The surface that this nanobody covered was built from short helices and the loops between them, with exposed aromatic rings lying among acidic and basic side chains. It belonged to the mesencephalic astrocyte-derived neurotrophic factor homolog of Caenorhabditis elegans.

The target sequence was: AAPQCEVCKKVLDDVMAKVPAGDKSKPDAIGKVIREHCETTRNKENKFCFYIGALPESATSIMNEVTKPLSWSMPTEKVCLEKLKGKDAQICELKYDKPLDWKTIDLKKMRVKELKNILGEWGEVCKGCTEKAELIKRIEELKPKYVKEEL

The nanobody began as: QVQLQESGGGLVQAGGSLRLSCTTSGFISSSYLLSWFRQAPGEEREFVGAIFLSDGETYYADSVKGRFTISRDNAKNTFYLQMNSLKTEDTAVYYCAARDLAYSAREGGRYWGQGTQVTVSS

In silico complex, binder last:
């Protein structure tokens, strides 16, 4: 079966990797890391942050439904599938965009926004980039890590 | 660069209705989240509602859910906040905001309007 809740799992895995070892049993400490991490997220990951109530623009917070099971050492995939999916079906419906057809695209013809979206989908930044060409160069550097088509 | 301008504020009696407009200029793409916030004197700015341009979904703070509605008119580069059943607690300066989700909050990309006053009298 296709992996479900892929965005939820990715974000919570990243969060728990940032939580200091002494704080992993403390829901409030986990919640602080979630909110701080969410300030660094883009696109679908930021929308996940919106859904759980971790952003200023969030409508309804379910942060306790995230932090409590994490503080009990529940694996992130189970938190997503067993605790969050039933609370808000939109959480597990978030998916990263379809992979680009890397054999046919021409990065030079893409708009700057689209190039930034590629980096954002990978969770990467182009520090100090002031020109489109720098974005393209950064994408090319990262392509072997994220683009798995070998043909 | 994105520029935002609110309009439609004013004085209204409790129980009444008011429609705010936010006219956008500059480039707005489907990666944007358009929002309304409000700020009463001496208080922090609080979220009211938002619309994701990628799919058109709208979301509202609990305090306004069922009373406020966000809509959009792409032809006019305008989005609206329809405020019904107004209460004195809704009195605030209302701001529209735009944020490009292609950037994180720490990377910038959030734009604010100047604000429009809404006053709800009892």

Every structure here was computed, and every verdict on binding came from those models, not from measurement. Residues were numbered sequentially along each chain, without an antibody scheme.

At the outset, the binder's CDR3 ran along target residues E39 to N43, pairing backbone with backbone. Its CDR2 aromatics lay against target F50 and Y51, while its R99 and R110 formed salt bridges with target E57. Each variant was compared with its parent, the best design up to that point.

The first variant carried S104G and A105G, and the modelled interface deteriorated sharply. Binder S104 had hydrogen-bonded to the backbone of target E39 and rested on T40; glycine did neither. Binder G105 kept the backbone bond to target E39 but lost alanine's packing. Adjacent glycines may also have loosened the loop.

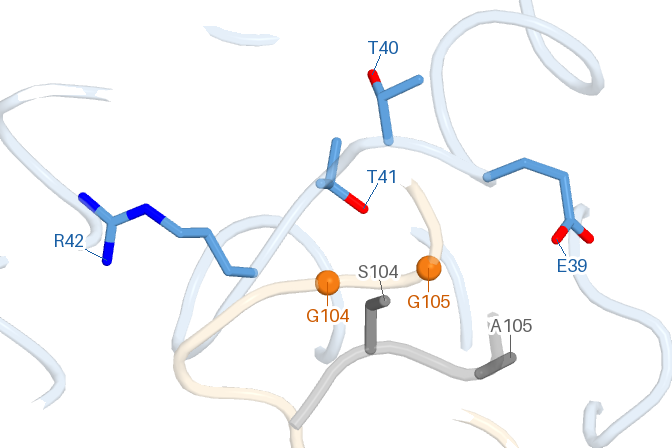
S104G and A105G beside target E39 to R42, with old side chains in gray, new ones in orange and target residues in blue. In every panel, a dashed line is a polar contact in that particular model; the text counts only contacts that most of the models share.

With A105H and R106N, the modelled interface deteriorated. The histidine lay against target L55 and P56 but gave up alanine's backbone bond to E39, and the asparagine lost arginine's salt bridge to that glutamate. The pose shifted, and binder F37 came away from target P56 and E57. Neither replacement could be blamed alone.

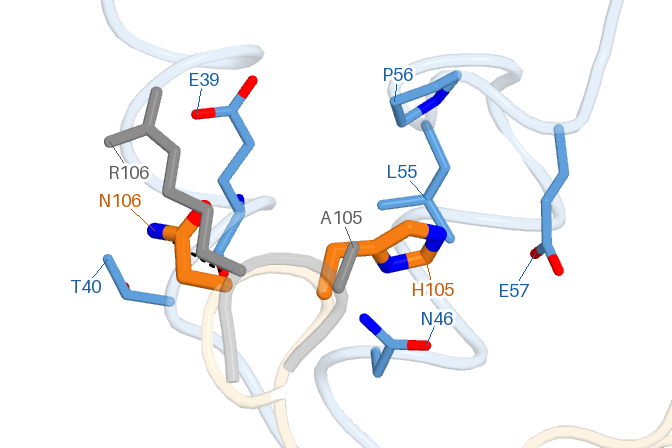
A105H and R106N near target E39, T40, L55 and P56, with the old binder overlaid on the new pose.

Next came S29Y and L101Y, and a large deterioration in the model. Binder position 29, previously without a stable partner, only grazed target K116. Binder Y101 kept leucine's backbone bond to target N43 and added packing on N43 and K47. These contacts did not explain the loss.

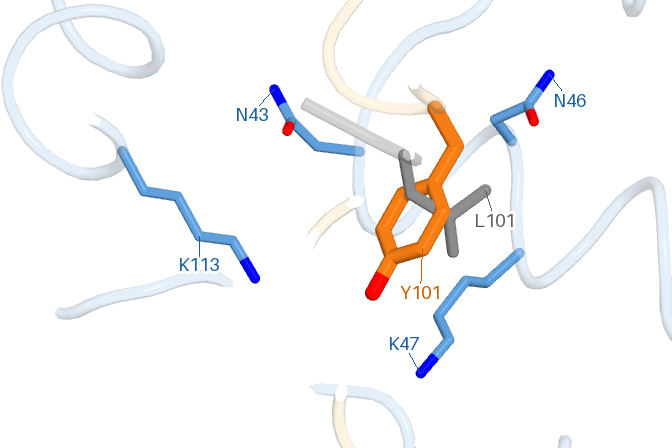
L101Y with target N43, N46, K47 and K113.

S104P alone left the modelled interface about level. Proline gave up serine's hydrogen bond to target E39, but still leaned on T40 and now on R42. That suggested the hydroxyl was dispensable when other contacts made up for it.

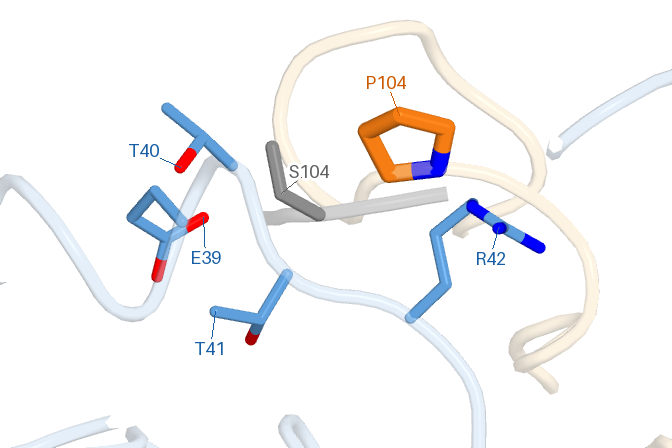
S104P beside target E39 to R42, with the old binder superimposed on the new pose.

When D55Y, L101N and R106N came together, the modelled interface deteriorated severely. In the parent, these positions supplied salt bridges to target K47 and E39 and a backbone bond to N43. The variant could not be placed reliably, so its contacts were unknown, although removing the charged partners was a plausible cause.

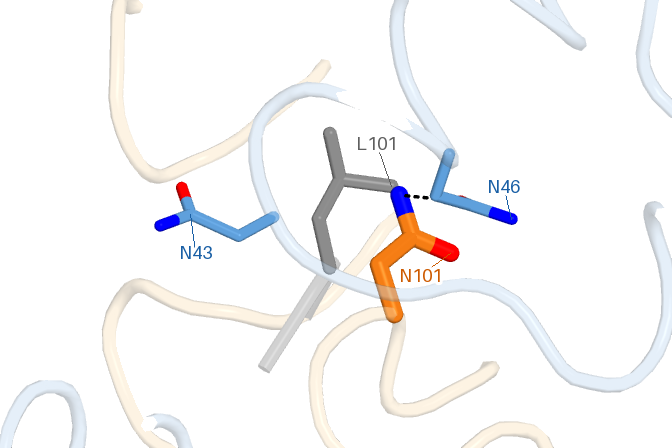
L101N with target N43 and N46.

Pairing A102N with R106I made little difference to the predicted interface. Binder position 102 only brushed the target before and after. Isoleucine lost the salt bridge to target E39 but preserved the backbone bond and packing there. Binder R110 picked up a salt bridge to that glutamate, perhaps compensating.

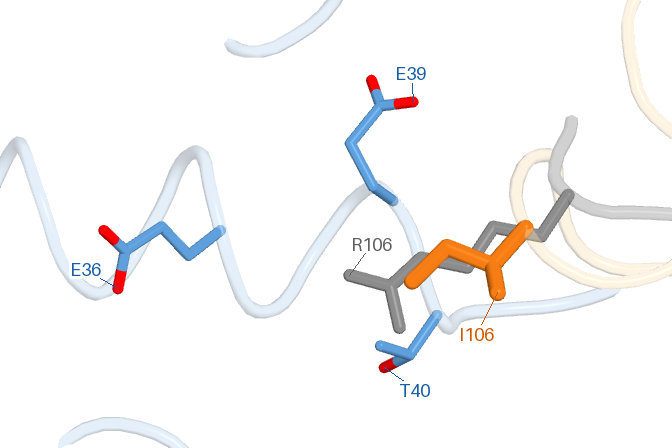
R106I with target E36, E39 and T40.

The following variant carried Y103L, and the modelled interface improved. The CDR3 tyrosine had only skimmed target T41, R42 and K116, whereas the leucine's backbone hydrogen-bonded to target N46. The pose shifted, bringing binder F47 onto target F50, so the smaller side chain may have let the nanobody settle differently. This variant became the parent.

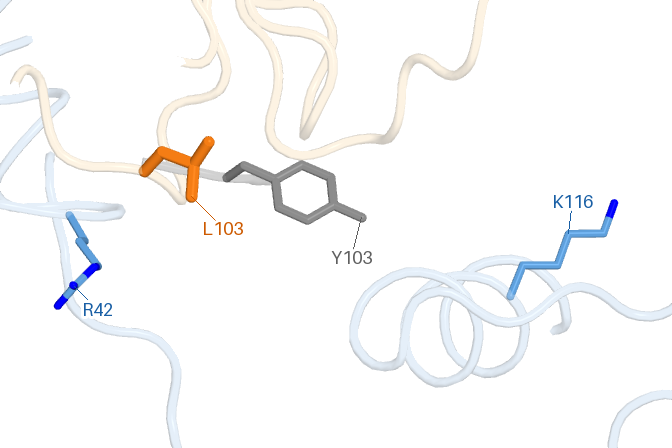
Y103L with target R42 and K116.

On that background, S30D, D100N and A105M improved the modelled interface. In CDR1, where serine had no lasting contact, D30 formed a salt bridge with target K113 and hydrogen bonds with N117. Binder position 100 went from brushing target N46 to bonding with the backbone of G120. Methionine kept alanine's hold on target E39 and stretched to L55 and P56, a nonpolar patch suited to its flexible chain. Binder F27 also settled onto target K116, L119 and V125. The replacements shared the credit, and all were carried forward.

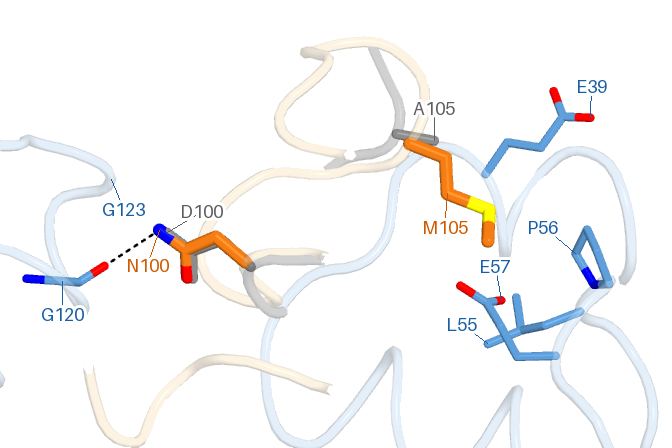
A105M and D100N with target E39, L55, P56 and G120, the old binder overlaid on the new pose.

With D30S, L101R and S104G, the modelled interface deteriorated greatly. Serine still bonded to target N117 but lost the salt bridge to K113. Arginine retained the backbone bond to target N43, while glycine surrendered the packing on T40. Lost charge pairing and a looser CDR3 could both have contributed.

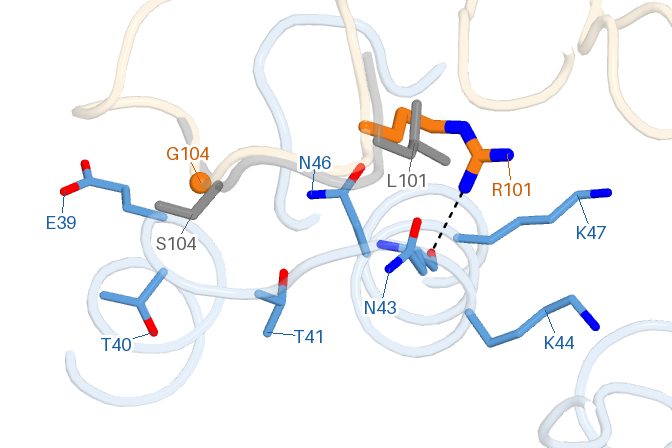
L101R and S104G with target E39, T40, N43 and K47.

L33W, in CDR1, made the modelled interface deteriorate. Tryptophan touched target F50 and E57 just as leucine had, but binder N100 lost target G120 and binder M105 lost target L55. The larger ring probably disturbed the fit without finding a new partner of its own.

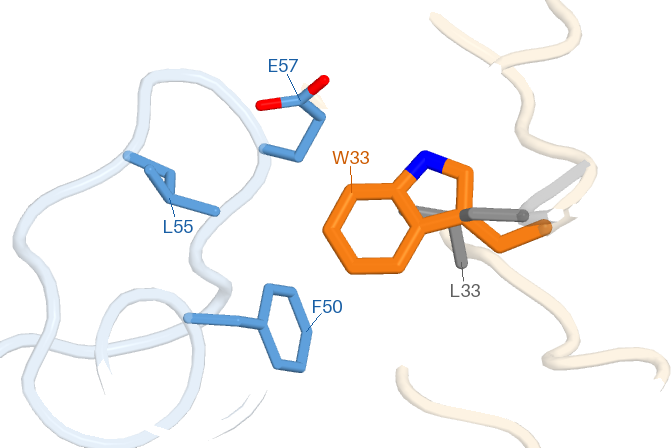
L33W with target F50, L55 and E57.

After L103R, the modelled interface was essentially unchanged. Leucine by now rested on target G123, as did arginine, which added a hydrogen bond to the backbone of W122. However, its positive charge sat near target R42, and binder D30 lost its salt bridge, so gains and costs may have cancelled.

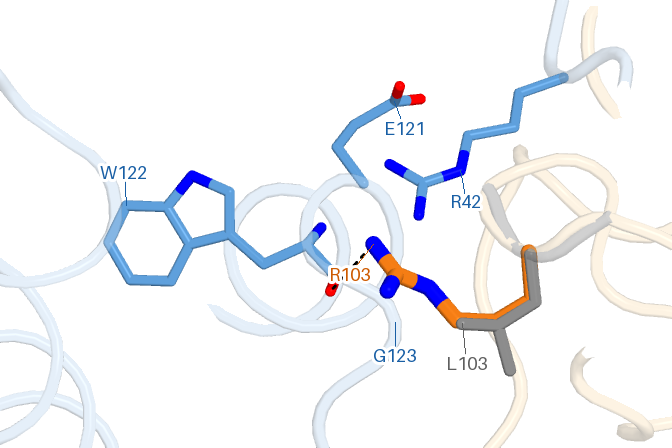
L103R with target R42, E121, W122 and G123.

T58I and L101I together brought a slight improvement in the modelled interface. Binder position 58 made no persistent contact with either side chain. Binder I101 kept the backbone bond to target N43 and added packing against it, a possible explanation, though neither replacement was tried alone. Both passed into the new parent.

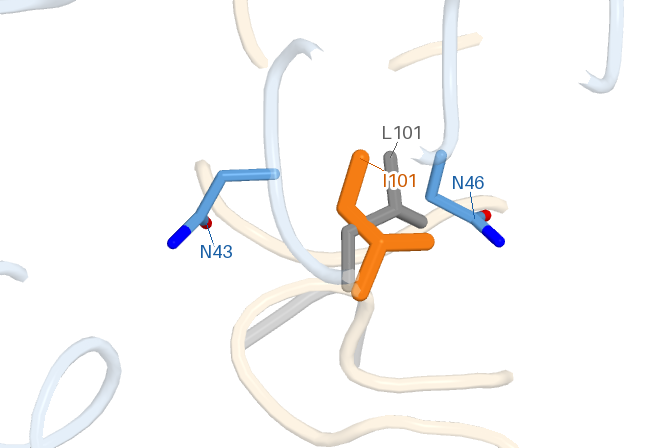
L101I with target N43 and N46.

Under D30N, M105V and G108A, the modelled interface deteriorated steeply. Neutral asparagine stayed against target N117 but lost the salt bridge to K113. The shorter valine kept only the backbone bond to target E39, losing methionine's packing. Binder position 108 had no stable contact either way, though an effect on loop shape remained possible.

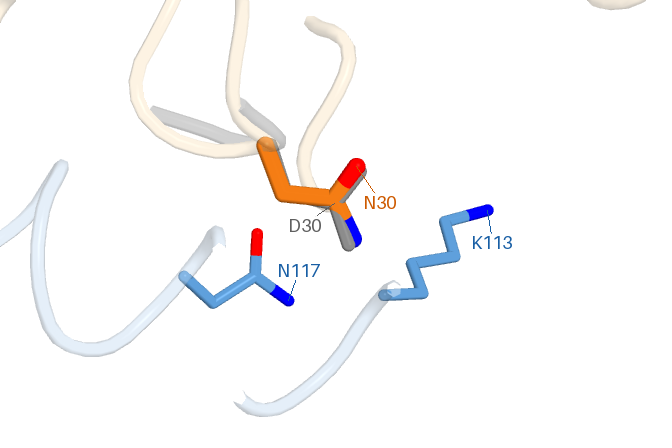
D30N with target K113 and N117.

D30S and M105A restored two starting residues, and the deterioration in the model was again large. Serine retained a hydrogen bond to target N117 and alanine the backbone bond to E39, but the K113 salt bridge and the packing on E39, L55 and P56 disappeared. Evidently the aspartate, the methionine or both mattered.

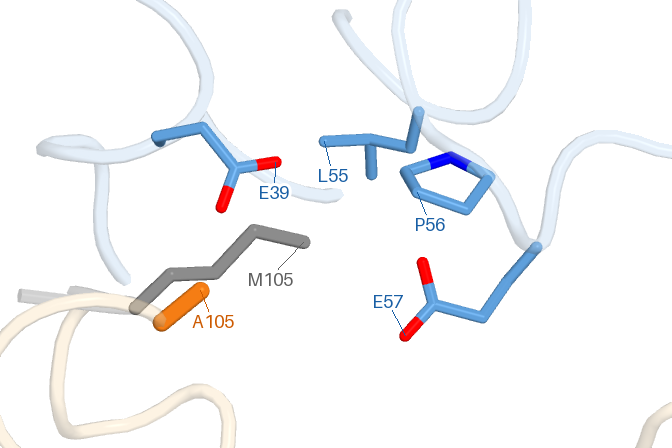
M105A with target E39, L55, P56 and E57.

The best design overall therefore carried S30D, T58I, D100N, L101I, Y103L and A105M. Its interface was confidently predicted and, in the model, greatly improved over the start.

Its sequence was: QVQLQESGGGLVQAGGSLRLSCTTSGFISDSYLLSWFRQAPGEEREFVGAIFLSDGEIYYADSVKGRFTISRDNAKNTFYLQMNSLKTEDTAVYYCAARNIALSMREGGRYWGQGTQVTVSS

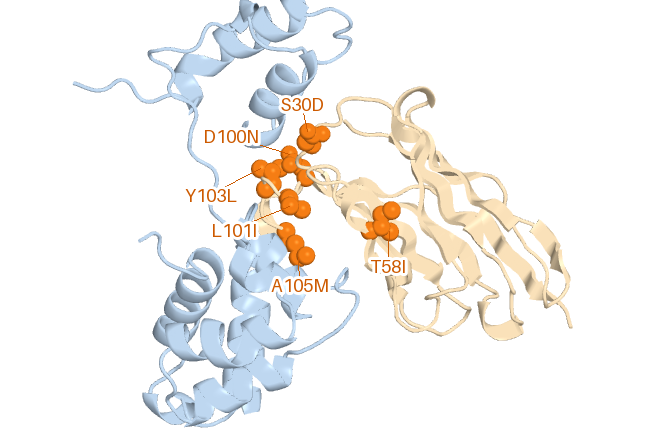
The whole final complex, with the target in pale blue, the binder in pale orange and side chains that differ from the start as orange spheres.

So what did this target want? The predictions favored a binder that kept its original core: F37 and F47 over the target loop from P56 to A59, F52 and Y59 against target F50, and complementary charges around them. Binder D55 faced target K47, binder E107 faced target R42, and the CDR3 arginines met target E39 and E57.

Beyond that core, they favored an acidic binder residue 30 beside target K113 together with a long nonpolar residue 105 reaching target L55 and P56, with CDR3 still bonded to the backbones of target E39 and N43. In the binder, leucine was preferred to tyrosine at 103, where arginine did about as well as leucine, while N100 and I101 had support only in combination. They disfavored tryptophan at binder position 33, and combinations that put glycine at 104, placed tyrosines at 29 and 101, or removed both the charge at 30 and the reach at 105.